# Nanobody mutations at the surface of an ABM domain-containing protein

The target is an ABM domain-containing protein from Pseudomonadota: MKNEITCVFHLAVNDGQFPAFKELVSRVVEATSKEPGTLSYVYSICDDQKTAHIVERYRQQDVVSHVDITFAPFAEAFLSLVTITGLTVYGEPDDEIRARLNPFGAVYMKPFDGFTR

The starting binder is a 123-residue nanobody: QVQLVESGGGLVQAGGSLRLSCAASGATFRLPTLTWFRQAPGKEREFVAAVVWESDSTTYLPSVKGRFTISRDNAKNTVYLQMSSLKPEDTAVYYCGGLVRLGGNPFNLRYYWGQGTQVTVSS

Predicted complex (target, then binder):
Amino acid sequence: MKNEITCVFHLAVNDGQFPAFKELVSRVVEATSKEPGTLSYVYSICDDQKTAHIVERYRQQDVVSHVDITFAPFAEAFLSLVTITGLTVYGEPDDEIRARLNPFGAVYMKPFDGFTR
Amino acid sequence: QVQLVESGGGLVQAGGSLRLSCAASGATFRLPTLTWFRQAPGKEREFVAAVVWESDSTTYLPSVKGRFTISRDNAKNTVYLQMSSLKPEDTAVYYCGGLVRLGGNPFNLRYYWGQGTQVTVSS
């Protein structure tokens, strides 16, 4: 494996807040795009605008800096607009990564077969 | 409601030391993380140091690593930032921010900021 970590966040968007959430997300995506080890960072929304997912892919060492440095300035606004209802983490994260993701209710899935291109 | 209150700032000469405190108070809560940021006039807010409550895991801004130490006192719900070998470039308002889980509800996460404490390092 390339020592990559994939995170899938499940979000419930607070009633009527998708426009505000979309605007905040554009700023979070811009800040995140400057992280050289964040390989993918994509927000998706259901048609009803109430359920959103984030699919994030990192080199392992960059998860901590994303959580501690990049995201923290946005966290107050973010958590006022959505509720995190789940987090699934794929890969073999070390203890420092687990410490940052456990507060969000992370479930860890170790890959046992497959490939990525 | 949870409040974060910084203290310990002040005026100090270059090479000196200060210890900042961030005390958390309020209703029933847990503190998964606490983070120090700083903001100098005309500049963006800059990450300084973070600690994860359950594990003692820490992260530091490279320019302060070896000079600043973040620590916690679980009994007081307080995080400290011990600053040594201070430089004029460290002059800023220092803010603590934290991820907070309210009550017993695992899904009720919030993020709070303190009002800040001024640190001024004279040459």
């Amino acid at each position: 494996m390339k020592n990559e970590i994939t995170c899938v966040f499940h979000l419930a968007v607070n009633d009527g807040q998708f426009p505000a959430f979309k605007e905040l997300v554009s700023r979070v995506v811009e800040a995140t795009s400057k992280e050289p080890g964040t390989l993918s960072y994509v927000y998706s929304i259901c048609d009803d605008q109430k359920t959103a997912h984030i699919v994030e892919r990192y080199r392992q060492q960059d998860v901590v800096s994303h959580v501690d440095i990049t995201f923290a300035p946005f966290a107050e606004a973010f958590l006022s607009l959505v509720t995190i209802t789940g987090l699934t983490v794929y890969g073999e994260p070390d203890d420092e990564i687990r410490a940052r993701l456990n507060p969000f209710g992370a479930v860890y899935m170790k890959p046992f077969d497959g490939f990525t291109r | 409601q949870v409040q974060l209150v910084e203290s310990g700032g002040g005026l100090v000469q270059a090479g000196g030391s200060l210890r900042l405190s961030c005390a958390a108070s309020g209703a029933t809560f847990r503190l998964p993380t606490l983070t120090w940021f700083r903001q100098a006039p005309g500049k963006e807010r800059e990450f300084v140091a973070a600690v994860v409550w359950e594990s003692d895991s820490t992260t530091y801004l490279p320019s302060v690593k070896g000079r600043f130490t973040i620590s916690r006192d679980n009994a007081k719900n307080t995080v400290y930032l011990q600053m040594s070998s201070l430089k004029p470039e460290d002059t800023a308002v220092y803010y603590c921010g934290g991820l907070v889980r309210l009550g017993g509800n695992p899904f009720n996460l919030r993020y709070y900021w303190g009002q800040g404490t001024q640190v001024t390092v004279s040459s």

The site is mostly helical. Target Ala99, Pro103 and Phe104 offer nonpolar surface, while Asp68, Glu76 and Arg100 bring charge. The nanobody meets the site with its three variable loops (CDR1, CDR2 and CDR3) and with framework residues Phe37, Phe47 and Trp113. Numbering is sequential along each chain, not by an antibody scheme.

All structures here are computed models, and the effects on binding are computational predictions that no experiment has tested. Each round is compared with the working design, the best so far.

1. In CDR3, mutating arginine 101 to methionine leaves the ranking about the same. Arginine hydrogen-bonds to the backbone of target Pro103, whereas methionine rests against that residue, and binder Leu109 gains contact with target Leu79. The new packing may offset the lost bond. Arginine stays.

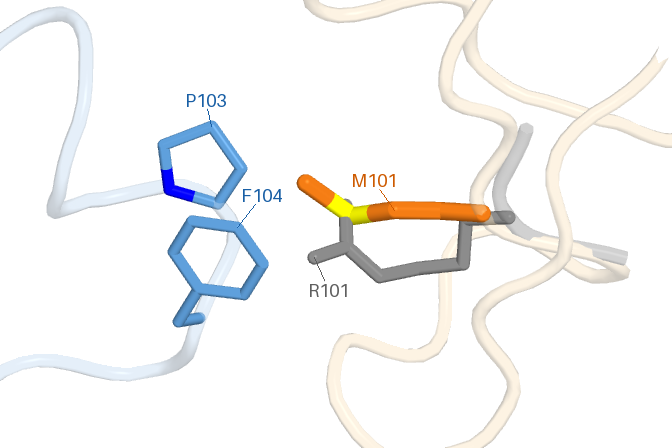
Arginine 101 to methionine near target Pro103 and Phe104, with the old side chain gray, the new one orange and target residues blue. Here and below, any dashes link polar atoms that lie close in one sampled model; only those that persist from model to model count as bonds in the text.

2. Leucine 109 to tryptophan, also in CDR3, is disfavored by the calculation. Leucine lies against target Phe104, and the larger indole reaches Leu79 and Pro103 as well, while binder Thr59 picks up target Ile69. Touching more of the target evidently need not mean fitting it better.

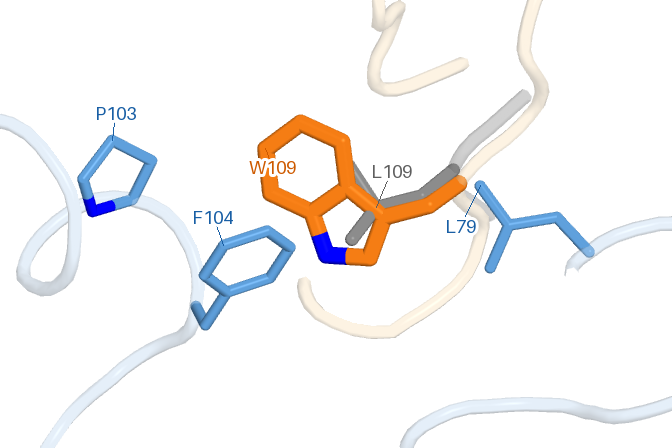
Leucine 109 to tryptophan, with target Leu79, Pro103 and Phe104.

3. Changing alanine 50 to tyrosine in CDR2 is expected to hurt greatly. The alanine methyl sits against target Asp68, where a large ring may not fit. The mutant cannot be placed reliably on the target, so crowding is only an inference.

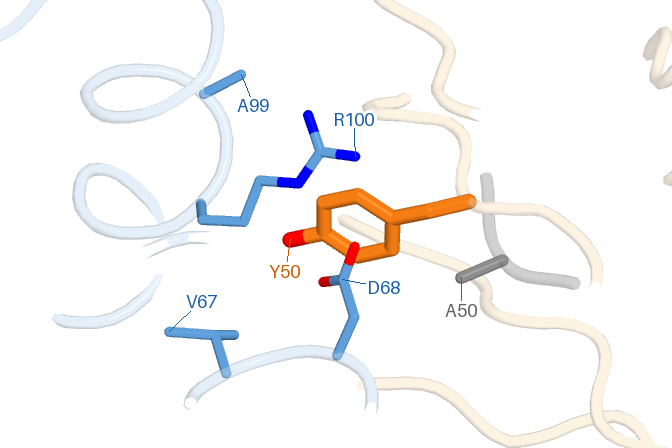
Alanine 50 to tyrosine, with target Val67, Asp68, Ala99 and Arg100.

4. The CDR2 mutation valine 52 to isoleucine ranks about level with the working design. Both branched side chains contact target Ala99 and Arg100, so the extra carbon finds no new partner. Valine is retained.

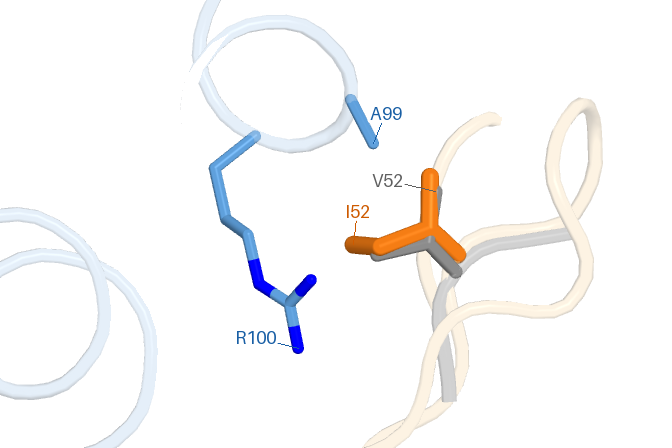
Valine 52 to isoleucine beside target Ala99 and Arg100.

5. Leucine 109 to glycine is far inferior by the score. It removes the CDR3 side chain that meets target Phe104, and no dependable model of the complex results. Lost hydrophobic contact and a more flexible loop could both contribute.

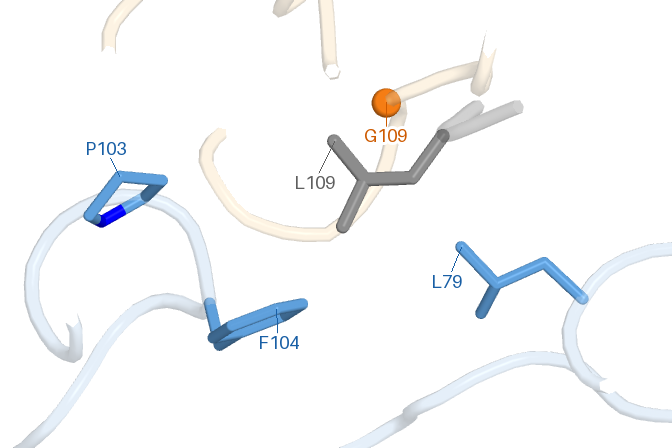
Leucine 109 to glycine near target Leu79, Pro103 and Phe104.

6. Threonine 35 to isoleucine, in CDR1, is strongly disfavored by the calculation. Threonine only grazes target Asp68, isoleucine only grazes Ala72, and binder Ala50 loses its contact with Asp68. These small shifts do not explain so large a penalty.

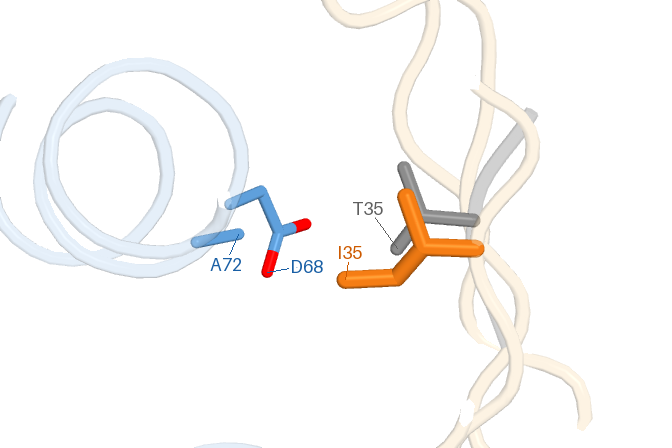
Threonine 35 to isoleucine, with target Asp68 and Ala72.

7. With leucine 109 to phenylalanine, the design ranks much lower. The ring settles against target Pro103 and gives up Phe104. Together with tryptophan and glycine, this suggests that the position depends on leucine's particular size and shape.

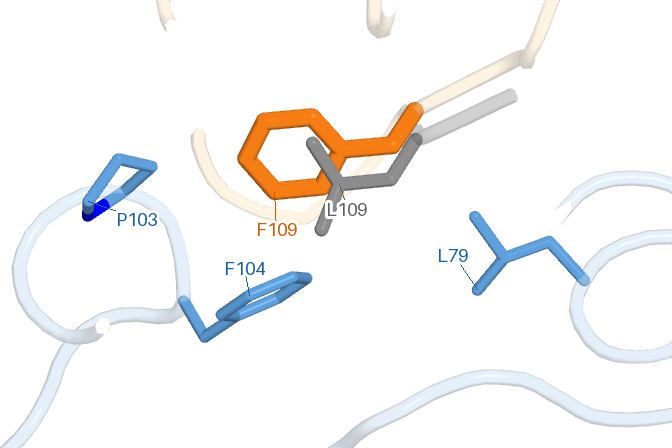
Leucine 109 to phenylalanine beside target Leu79, Pro103 and Phe104.

8. Threonine 59 to arginine, in CDR2, ranks higher and enters the working design. Threonine's hydrogen bonds to target Asp68 and Arg100 give way to packing against Val64. In the framework, Phe37 gains target Ile69 and Trp113 gains target Ala72, although binder Ala50 parts from Asp68. The longer side chain may let the nanobody sit better along this helical stretch.

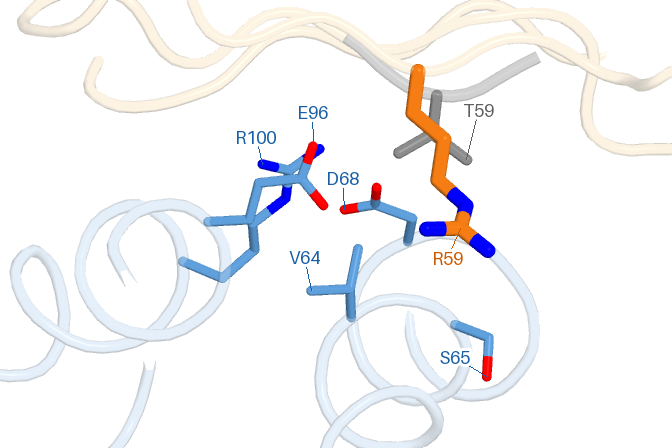
Threonine 59 to arginine, with target Val64, Ser65, Asp68, Glu96 and Arg100.

9. Mutating valine 52 to glutamate is expected to hurt substantially. Glutamate still touches target Ala99 and Arg100 but forms no salt bridge, and the framework contacts gained in round 8 disappear. Burying a charge may add to the cost of departing from valine's compact shape.

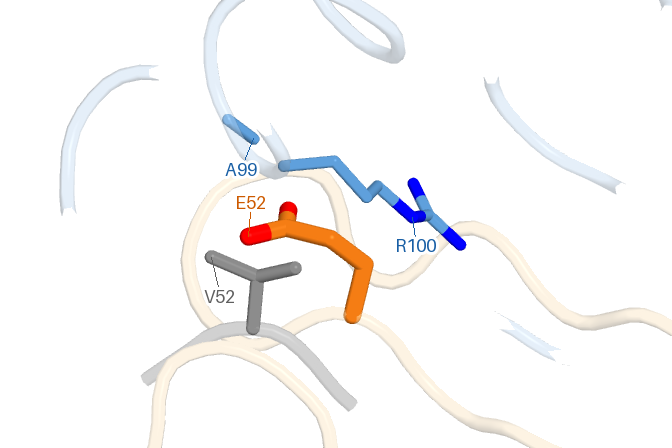
Valine 52 to glutamate near target Ala99 and Arg100.

10. In CDR3, tyrosine 111 to threonine ranks far lower. Tyrosine lies across target Ala75 and Glu76, a surface that threonine is probably too short to cover. The mutant's placement is too uncertain to read new contacts from it.

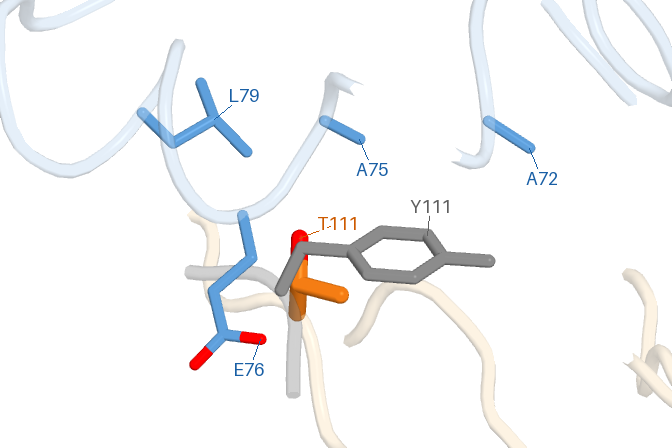
Tyrosine 111 to threonine, with target Ala72, Ala75, Glu76 and Leu79.

11. Leucine 99 to phenylalanine, another CDR3 mutation, is inferior by the score. The ring keeps target Phe104 and adds Phe71, Ala75 and Leu79, and binder Leu109 also reaches Leu79. However, binder Val52 loses target Ala99, and the framework gains of round 8 vanish. Local packing seems to come at the expense of fit elsewhere.

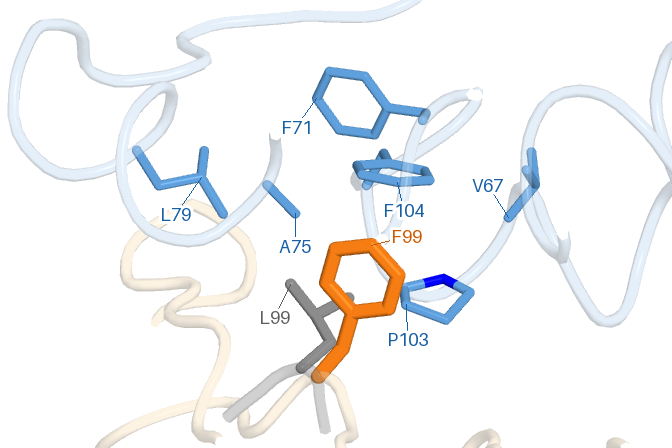
Leucine 99 to phenylalanine among target Phe71, Ala75, Leu79 and Phe104.

12. Tyrosine 111 to arginine is heavily disfavored by the calculation. Arginine might in principle pair with target Glu76, but no trustworthy bound arrangement emerges. Length and positive charge apparently cannot replace a flat ring here.

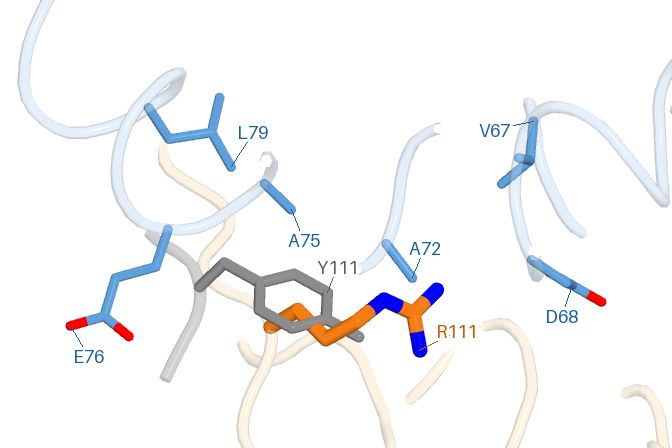
Tyrosine 111 to arginine near target Asp68, Ala72, Ala75 and Glu76.

13. Valine 52 to isoleucine, now in a binder carrying Arg59, ranks much lower. Contact with target Ala99 and Arg100 persists, but the framework contacts from round 8 are lost, as with glutamate. The same mutation is neutral in round 4, so Arg59 may leave less tolerance for a larger residue here.

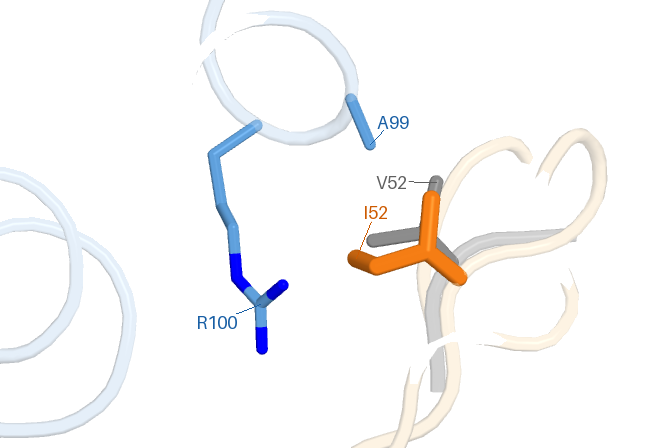
Valine 52 to isoleucine, with target Ala99 and Arg100.

14. In CDR1, threonine 33 to tyrosine is favored by the calculation and joins Arg59 in the working design. Threonine scarcely reaches target Pro103, whereas tyrosine fits against Val67, Asp68 and Arg100 and hydrogen-bonds to Asp68. Binder Arg59 now forms a salt bridge with that aspartate, and binder Phe107 gains target Ile84 and Gly86, though binder Phe37 loses target Ile69. The ring plausibly fills unused space while giving the carboxylate a polar partner.

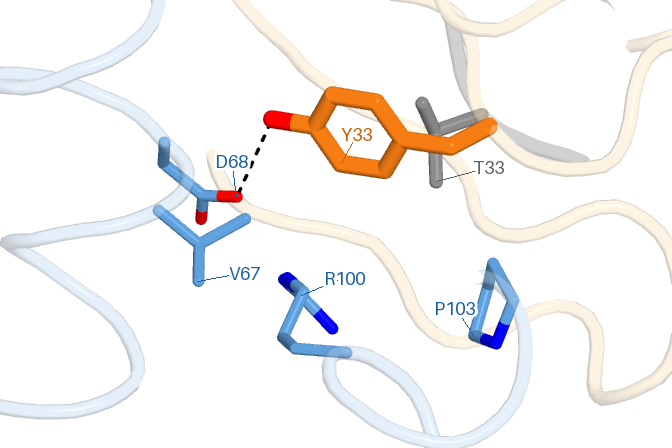
Threonine 33 to tyrosine among target Val67, Asp68, Arg100 and Pro103.

15. Proline 106 to lysine, in CDR3, is expected to help and is carried forward. Proline only brushes target Pro103, while lysine lies against Gly105 in a target loop. No salt bridge appears, so the benefit may come from longer reach or a freer backbone.

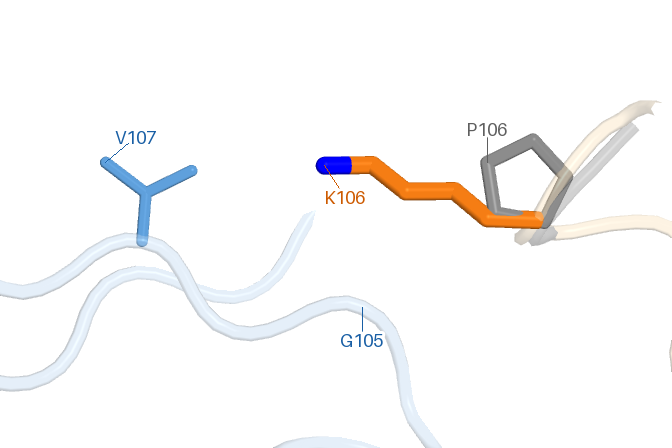
Proline 106 to lysine beside target Gly105 and Val107.

16. Changing tyrosine 111 to phenylalanine makes little difference to the ranking. Tyrosine at this stage contacts target Ala75, and phenylalanine touches both Ala75 and Glu76, while binder Lys106 loses target Gly105. Set beside threonine and arginine, this suggests that the ring matters more than its hydroxyl. Tyrosine stays.

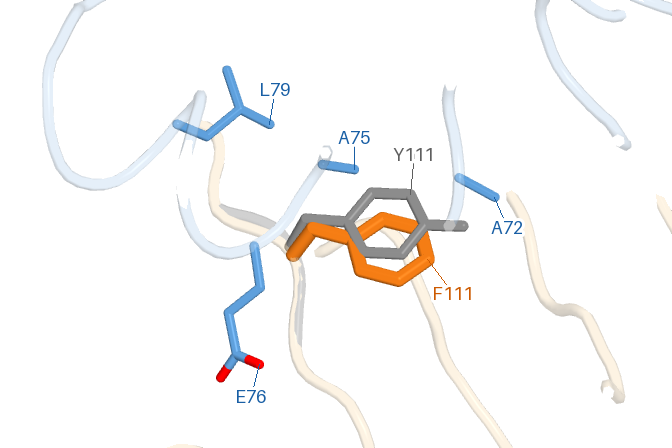
Tyrosine 111 to phenylalanine, with target Ala72, Ala75, Glu76 and Leu79.

17. Arginine 110 to lysine, in CDR3, is roughly equivalent by the score. Arginine makes only marginal contact with target Leu79, whereas lysine hydrogen-bonds to its backbone. That bond may do little more than replace one to water, and the mutation is not kept.

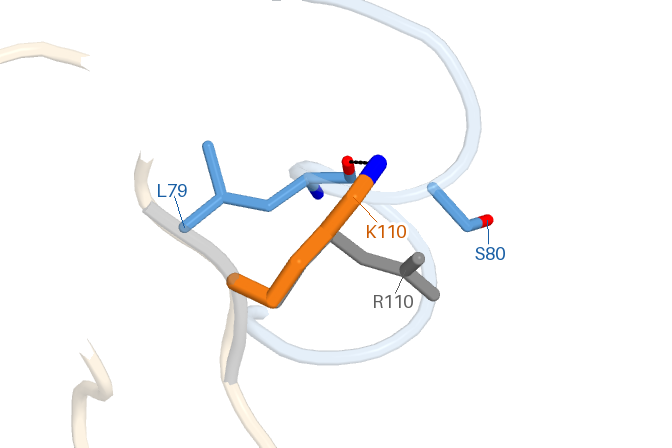
Arginine 110 to lysine near target Leu79 and Ser80.

The best design overall combines threonine 59 to arginine, threonine 33 to tyrosine and proline 106 to lysine. It ranks far higher than the starting nanobody, and its interface is predicted with confidence.

Its sequence is: QVQLVESGGGLVQAGGSLRLSCAASGATFRLPYLTWFRQAPGKEREFVAAVVWESDSTRYLPSVKGRFTISRDNAKNTVYLQMSSLKPEDTAVYYCGGLVRLGGNKFNLRYYWGQGTQVTVSS

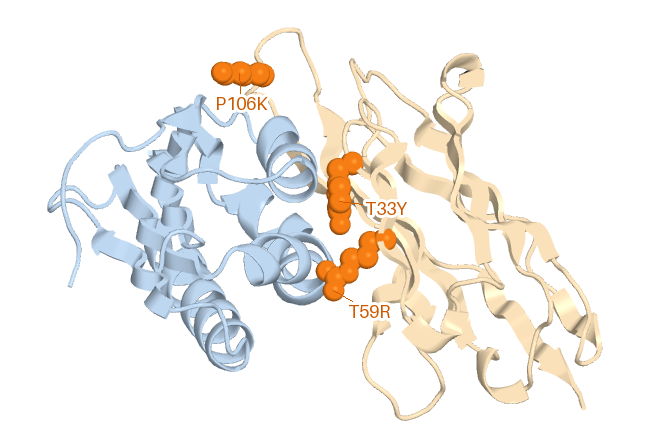
The final complex, with the target pale blue, the binder pale orange and the side chains that differ from the start as orange spheres.

Against this target, the predictions favor a binder that surrounds target Asp68 with complementary partners: a tyrosine at 33 for packing and a hydrogen bond, and an arginine at 59 for a salt bridge and contact with target Val64 and Ser65. They favor leucines at 99 and 109 against target Phe104, a tyrosine or phenylalanine ring at 111 over target Ala75, a compact valine at 52, and lysine over proline at 106. Binder Pro32, Phe37, Phe47, Ser57, Phe107 and Trp113 complete the modeled interface, though no round varies them.

The calculations argue against aromatic bulk at binder positions 50, 99 and 109, glycine at 109, isoleucine at 35, and losing the ring at 111. With Arg59 present, they also disfavor glutamate or isoleucine at 52. Added contacts at one position are not enough to predict tighter binding, so each mutation is best judged by what happens across the whole interface.